Student: A phenylalanine sits on one helix of this site, with a valine a turn away. The target is a DUF4145 domain-containing protein from Gammaproteobacteria: MSHPLLSMPERTEESDAVYAVLGRALAYATEFENNCRTLAHLFDIEKSDTEFSCEIYKLVKSGTLHAKIKLLIDGHELPDWVEDKVHEARKARNFIAHEAAEDHRRMMSTPQLMKSFETTIMQMTGEIAYGNQIVLDVTRMLKEGKRDHGSDIVAYSFAVASWISRDNF

The starting design is a 74-residue minibinder: SSSILYALLAYILFFLKDMKSEEGKKIYEKIQEVLNNGESEEAKKEIAREVVEFFKNSKSPDIKRLVEIIEKEL

Folding the sequences together gives this model.
Amino acid sequence: MSHPLLSMPERTEESDAVYAVLGRALAYATEFENNCRTLAHLFDIEKSDTEFSCEIYKLVKSGTLHAKIKLLIDGHELPDWVEDKVHEARKARNFIAHEAAEDHRRMMSTPQLMKSFETTIMQMTGEIAYGNQIVLDVTRMLKEGKRDHGSDIVAYSFAVASWISRDNF
Amino acid sequence: SSSILYALLAYILFFLKDMKSEEGKKIYEKIQEVLNNGESEEAKKEIAREVVEFFKNSKSPDIKRLVEIIEKEL
């Protein structure tokens, strides 16, 4: 019999599948973090011991990203919405990495709460994937020194959200 | 087999989360209810059609692409 103060959610086929959704989301959120570090290095920004989201957020808010792009690709500027989307992706990544699991005991207590938990994680991961594709497109443009048409961000981010879901089991 | 409509509806919430209109907020809530209650495939298709109608006249390239993806699964 488990210790009353250490009660953990029952492991079932369903709850294990939902925890796997969170695991895949965390793996993807970590990929986004790594890609943000790569982009930060292209701007000759000294590494920081702070969270990666602070570094890329500073670049976006300062306008340094736009100035560097302008110099590298013949004066082309990033769309005004880039800052907002990368910022929102940063917030969604922080949720997945630091907050999503905080309430896991309650969220695993019923099938309805498990579905709500999974839905939230998928929504957040879609948001991360949208911002991640922007980061990857900007990184490619900087490395190649020219503008391209960009990726199909909506289709890509949906594919990521679908990939983490239980529906692919 | 699992339905891709579940994944699609969960993803649609990303595009609806900041809607200010009363209609948009109602659709957001309907999607959450359908997903949380394990509703039928027909219920999922019905709400997906409501999303398409809601975004029908959008000029946003992102929204136009989203609508294309939804219609492909209907």

Tutor: That is the target's Phe158, beside Val154. Residues numbered above 74 here are the target's, and the rest are the binder's. All structures and outcomes are computed, and none is experimentally confirmed.

Student: The first trial is F14V, in helix 1, where Phe14 lies against Glu127 and Tyr130. What happens?

Tutor: It is a far better predicted binder and becomes the best design so far. Val14 meets Gln123, Gly126 and Glu127; a smaller side chain may let the helices settle together.

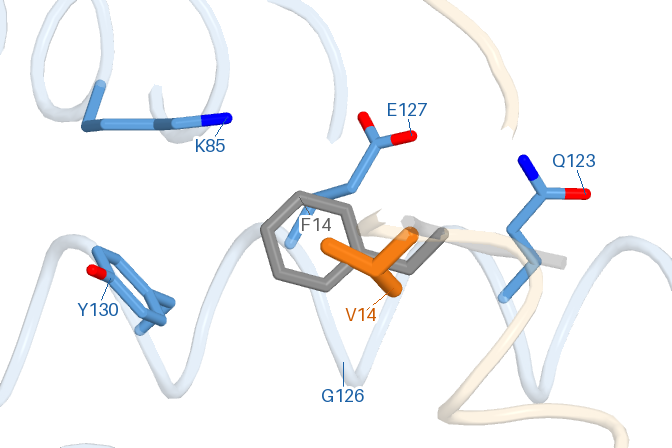
F14V near Gln123, Gly126, Glu127 and Tyr130, with the old side chain gray, the new one orange and target residues blue. Only one of the repeated predictions is pictured each time, with dashes for its possible hydrogen bonds; only those that persist from model to model count as bonds in the text.

Student: Next come L8F, F15Y and D62W. Leu8 touches Phe158, Phe15 touches Tyr130 and Val154, and helix 4's Asp62 touches Val154 and hydrogen-bonds to Tyr130.

Tutor: Together they are computed to be strongly unfavorable. Phe8 still meets Phe158, but Tyr15 has no stable contact and Trp62 packs without the hydrogen bond. The added bulk may crowd this patch.

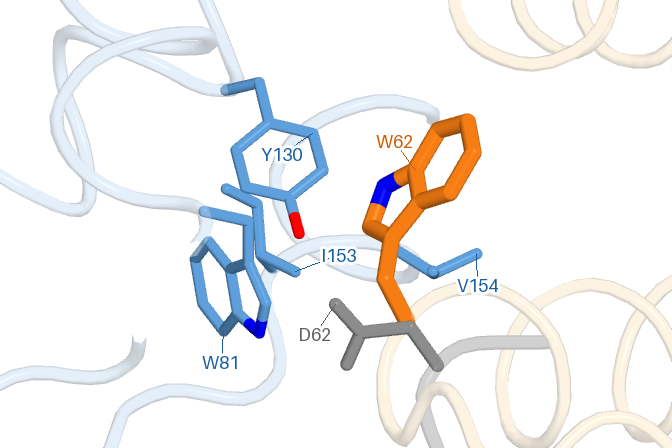
D62W beside Tyr130, Ile153 and Val154.

Student: What about S3V, A10S and Y11R? Ser3 grazes Asp167, Ala10 rests on Met122, and Tyr11 contacts Phe158 and hydrogen-bonds to Ser157 and Val154's backbone.

Tutor: This is a much poorer predicted binder, with no reliable placement. A charge among those largely nonpolar neighbors could be costly.

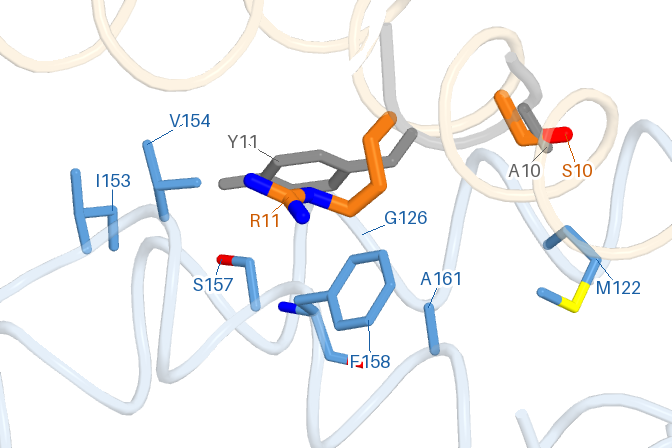
Y11R and A10S near Met122, Val154, Ser157 and Phe158.

Student: And A10I with I69V? Ala10 meets Met122, while helix 4's Ile69 covers Val154, Ala155 and Phe158.

Tutor: The pair is computed to be very unfavorable. The binder shifts, Ile10 reaches Thr119 too, and Val69 only brushes Val154. Crowding at 10 or lost packing at 69 could be responsible.

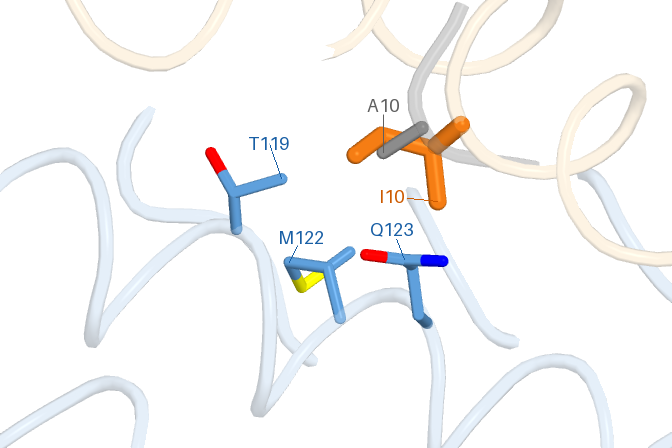
A10I beside Thr119, Met122 and Gln123.

Student: L13I alters only the branching of a side chain lying against Gln123.

Tutor: The result is a far poorer predicted binder, without a dependable pose. Branching next to the backbone may fit badly here.

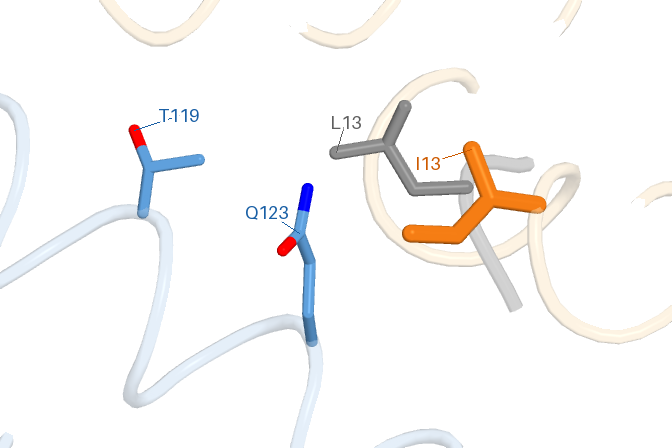
L13I near Thr119 and Gln123.

Student: Now Y6V, Y11H and F15Y. Tyr6 touches Glu118 and Met122 and hydrogen-bonds to Thr119; Tyr11 and Phe15 both meet Val154.

Tutor: These are computed to be highly unfavorable. In a shifted pose, His11 and Tyr15 form new hydrogen bonds, but Val6 merely touches Thr119. The new bonds apparently cannot offset what is lost.

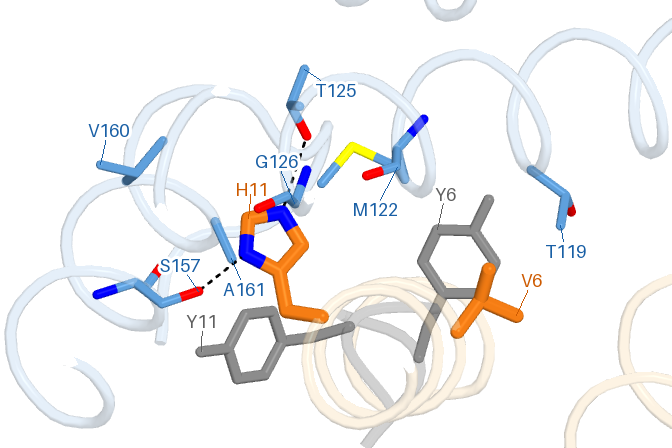
Y11H and Y6V near Thr119, Met122, Thr125 and Ser157.

Student: What of A7G? Ala7 lightly touches Met122, Phe158, Ala161, Ser162 and Ser165.

Tutor: That mutation gives a much poorer predicted binder, which cannot be confidently placed. Glycine probably leaves a gap and loosens the helix.

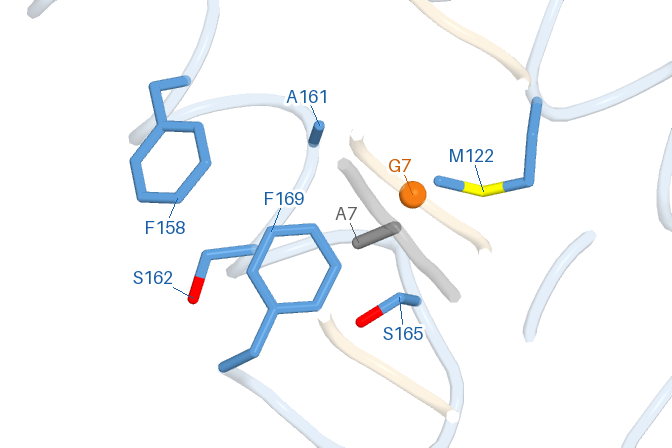
A7G amid Met122, Phe158, Ala161 and Ser162.

Student: Then Y11W, N36F and G38S. Tyr11 bonds to Ser157, helix 2's Asn36 touches Ser116 and bonds to Thr119, and Gly38, in a loop, skims Lys115.

Tutor: The set is computed to be strongly unfavorable, and no trustworthy pose emerges. Either enlarged side chain at 11 or 36 might be too bulky.

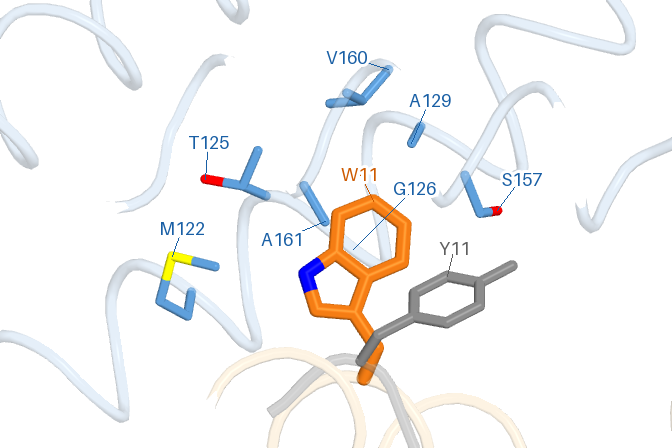
Y11W near Met122, Gly126, Ser157 and Ala161.

Student: How do A7V and Y11Q fare, replacing Ala7's light contacts and Tyr11's hold on Val154, Ser157 and Phe158?

Tutor: They make a far poorer predicted binder. Val7 meets Phe158 and Phe169, and Gln11 keeps both hydrogen bonds, yet the binder shifts. Those bonds alone seem insufficient.

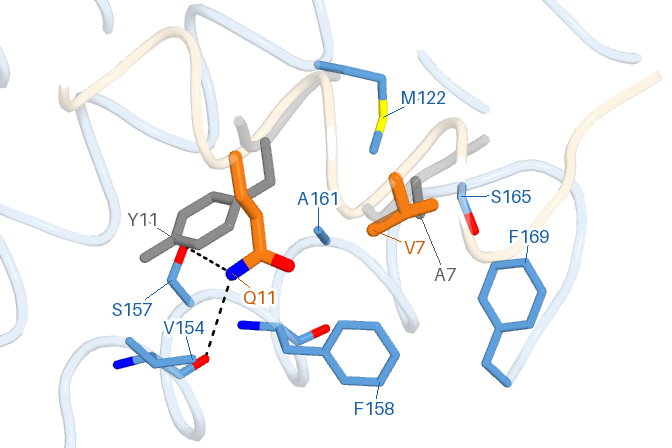
Y11Q and A7V near Val154, Ser157, Phe158 and Phe169.

Student: Consider Y11L, F15Q and N36R. The old residues touch Ser157, Tyr130 and Ser116, respectively, among others.

Tutor: This trial is computed to be very unfavorable. Leu11 packs without hydrogen bonds, Arg36 bonds to Thr120, and Gln15 bonds to Tyr130 while Asp62 stops doing so. Thinner coverage of Val154 may contribute.

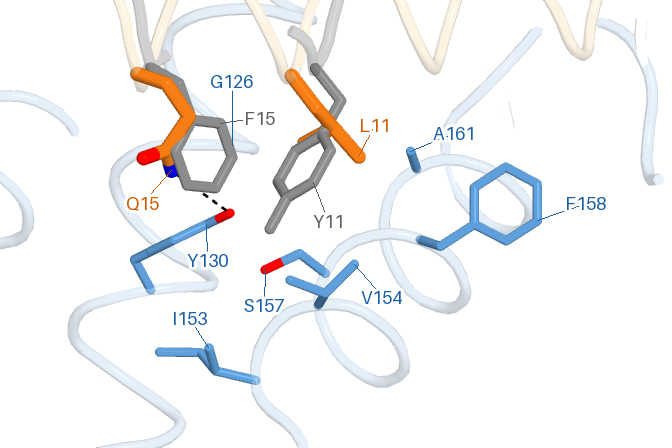
Y11L and F15Q near Tyr130, Val154, Ser157 and Phe158.

Student: Next are A7P, Y11V and G38D. Ala7 grazes Phe158 and its neighbors, Tyr11 bonds to Val154 and Ser157, and Gly38 skims Lys115.

Tutor: This is a better predicted binder, and all three carry forward. Pro7 nestles against Phe158, Ala161, Ser162 and Phe169, Val11 touches Ser157, and Asp38 meets Lys115. Proline, often tolerated early in a helix, may fill that hollow, though no mutation can be credited alone.

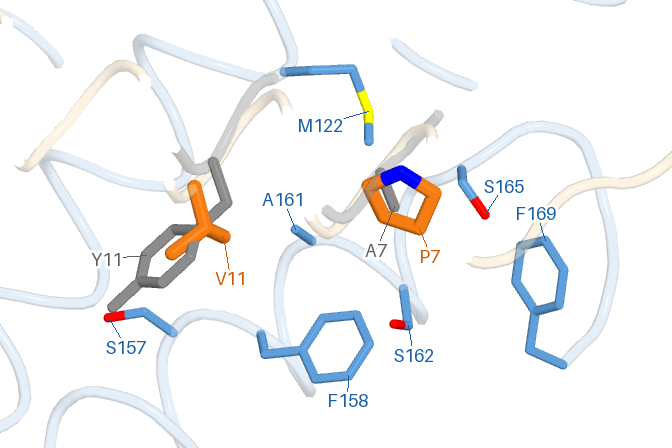
Y11V and A7P near Ser157, Phe158, Ala161, Ser162 and Phe169.

Student: From that design, what about L35M, D62A and L66V? Leu35 touches Thr119, Asp62 bonds to Tyr130, and Leu66 touches Val154.

Tutor: They are computed to be highly unfavorable. Met35 and Val66 keep their partners, but Ala62 only brushes Val154, so the missing hydrogen bond is a suspect.

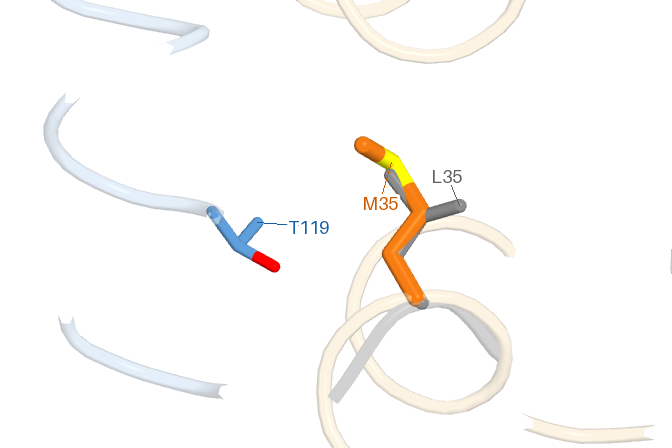
L35M beside Thr119.

Student: And L13R with V14M? Leu13 rests on Gln123, and Val14 on Gly126 and Glu127.

Tutor: The outcome is a much poorer predicted binder, with its placement uncertain. Given the earlier L13I result, losing leucine may be the trouble.

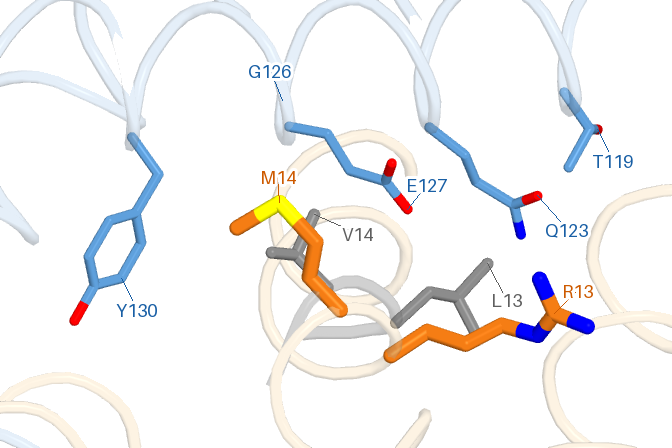
V14M and L13R near Gln123, Gly126, Glu127 and Tyr130.

Student: Q32L replaces a residue that just reaches Gln123.

Tutor: Predicted binding is essentially unchanged, and Gln32 stays. Leu32 only grazes Thr119, suggesting a peripheral position.

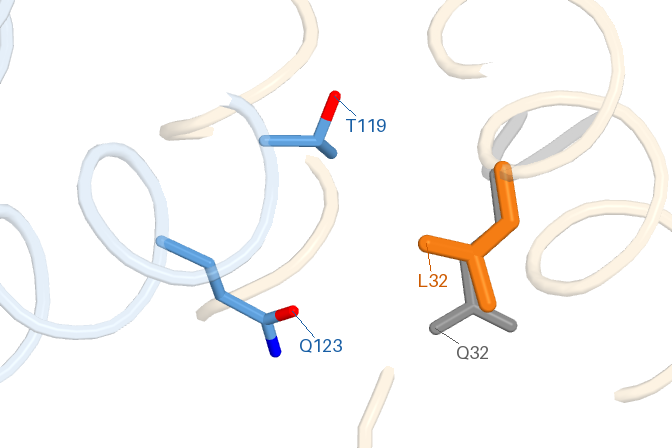
Q32L near Thr119 and Gln123.

Student: Now F15E, L35N and I69L. Phe15 covers Tyr130 and Val154, Leu35 meets Thr119, and Ile69 spans Val154, Ala155 and Phe158.

Tutor: The combination is computed to be strongly unfavorable. Glu15 bonds to Tyr130 as Asp62 lets go, while Asn35 and Leu69 make only faint contact. Weakened nonpolar packing is a likely cause.

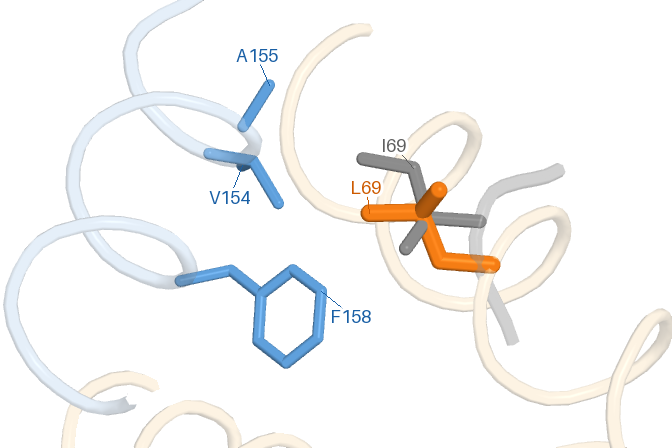
I69L beside Val154, Ala155 and Phe158.

Student: What about V14M with N36V? Val14 touches Gly126 and Glu127; Asn36 touches Ser116 and bonds to Thr119.

Tutor: That is a better predicted binder, and both are kept. Met14 extends to Tyr130, and Val36 lies against Gln112 and Ser116. Flexible methionine may fit where a rigid ring fits less well, though Val36 could supply the gain. It also points toward Arg13 in the earlier pairing.

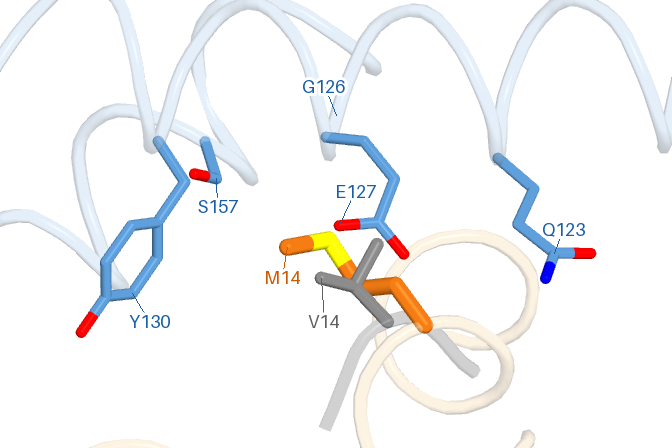
V14M near Gly126, Glu127 and Tyr130.

Student: Then A10K, V36E and E73R. Ala10 meets Met122, Val36 meets Gln112 and Ser116, and Glu73 skims Phe158.

Tutor: These are computed to be very unfavorable, leaving no credible pose. Charges may be poorly accommodated where small nonpolar groups were packed.

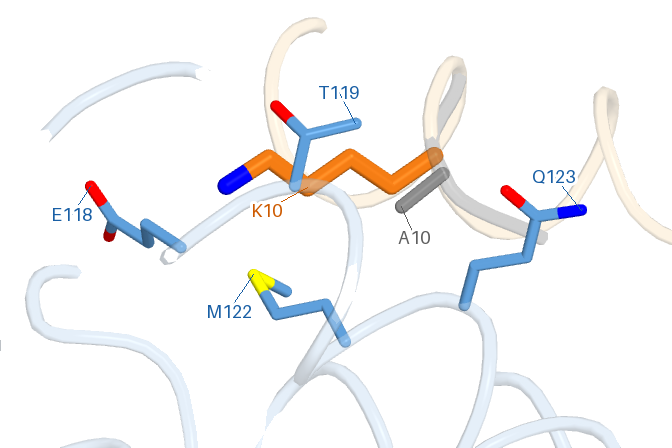
A10K near Glu118, Thr119, Met122 and Gln123.

Student: And I4L, L8H and I69T? All three old residues touch Phe158, with Ile4 also meeting Phe169, and Ile69 also Val154 and Ala155.

Tutor: They yield a far poorer predicted binder that cannot be reliably positioned. Histidine and threonine probably make a poor cover for this greasy surface.

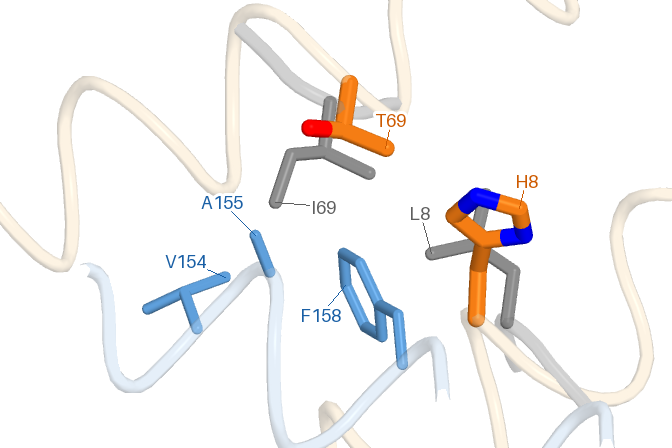
I69T and L8H near Val154, Ala155 and Phe158.

Student: Which design is best overall?

Tutor: The one carrying A7P, Y11V, F14M, N36V and G38D. It is a far better predicted binder than the start, with a confidently modelled interface: SSSILYPLLAVILMFLKDMKSEEGKKIYEKIQEVLVNDESEEAKKEIAREVVEFFKNSKSPDIKRLVEIIEKEL

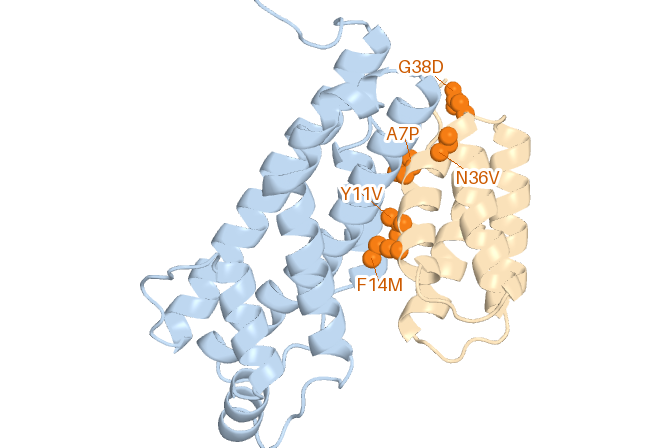
The final complex, with the target pale blue, the binder pale orange and side chains that differ from the start as orange spheres.

Student: What does this target want from a binder?

Tutor: The predictions favor nonpolar cover for Phe158 and Val154, from Ile4, Pro7, Leu8, Val11, Phe15, Leu66 and Ile69. Along the target's other contacted helix, they favor small Ala10 on Met122, leucine at 13 on Gln123, and valine or methionine at 14 over Gly126, with Val36 against Ser116.

Polar contacts surround that core: Tyr6 bonds to Thr119 and Asp62 to Tyr130, while Lys17 pairs with Glu88 and Glu127, Asp38 with Lys115, and Arg65 with Asp152.

The predictions argue against glycine at 7 and isoleucine at 13. Less certainly, since these mutations come in groups, they disfavor enlarging Ala10, replacing Phe15, Asp62 or Ile69, and putting charges into the nonpolar core.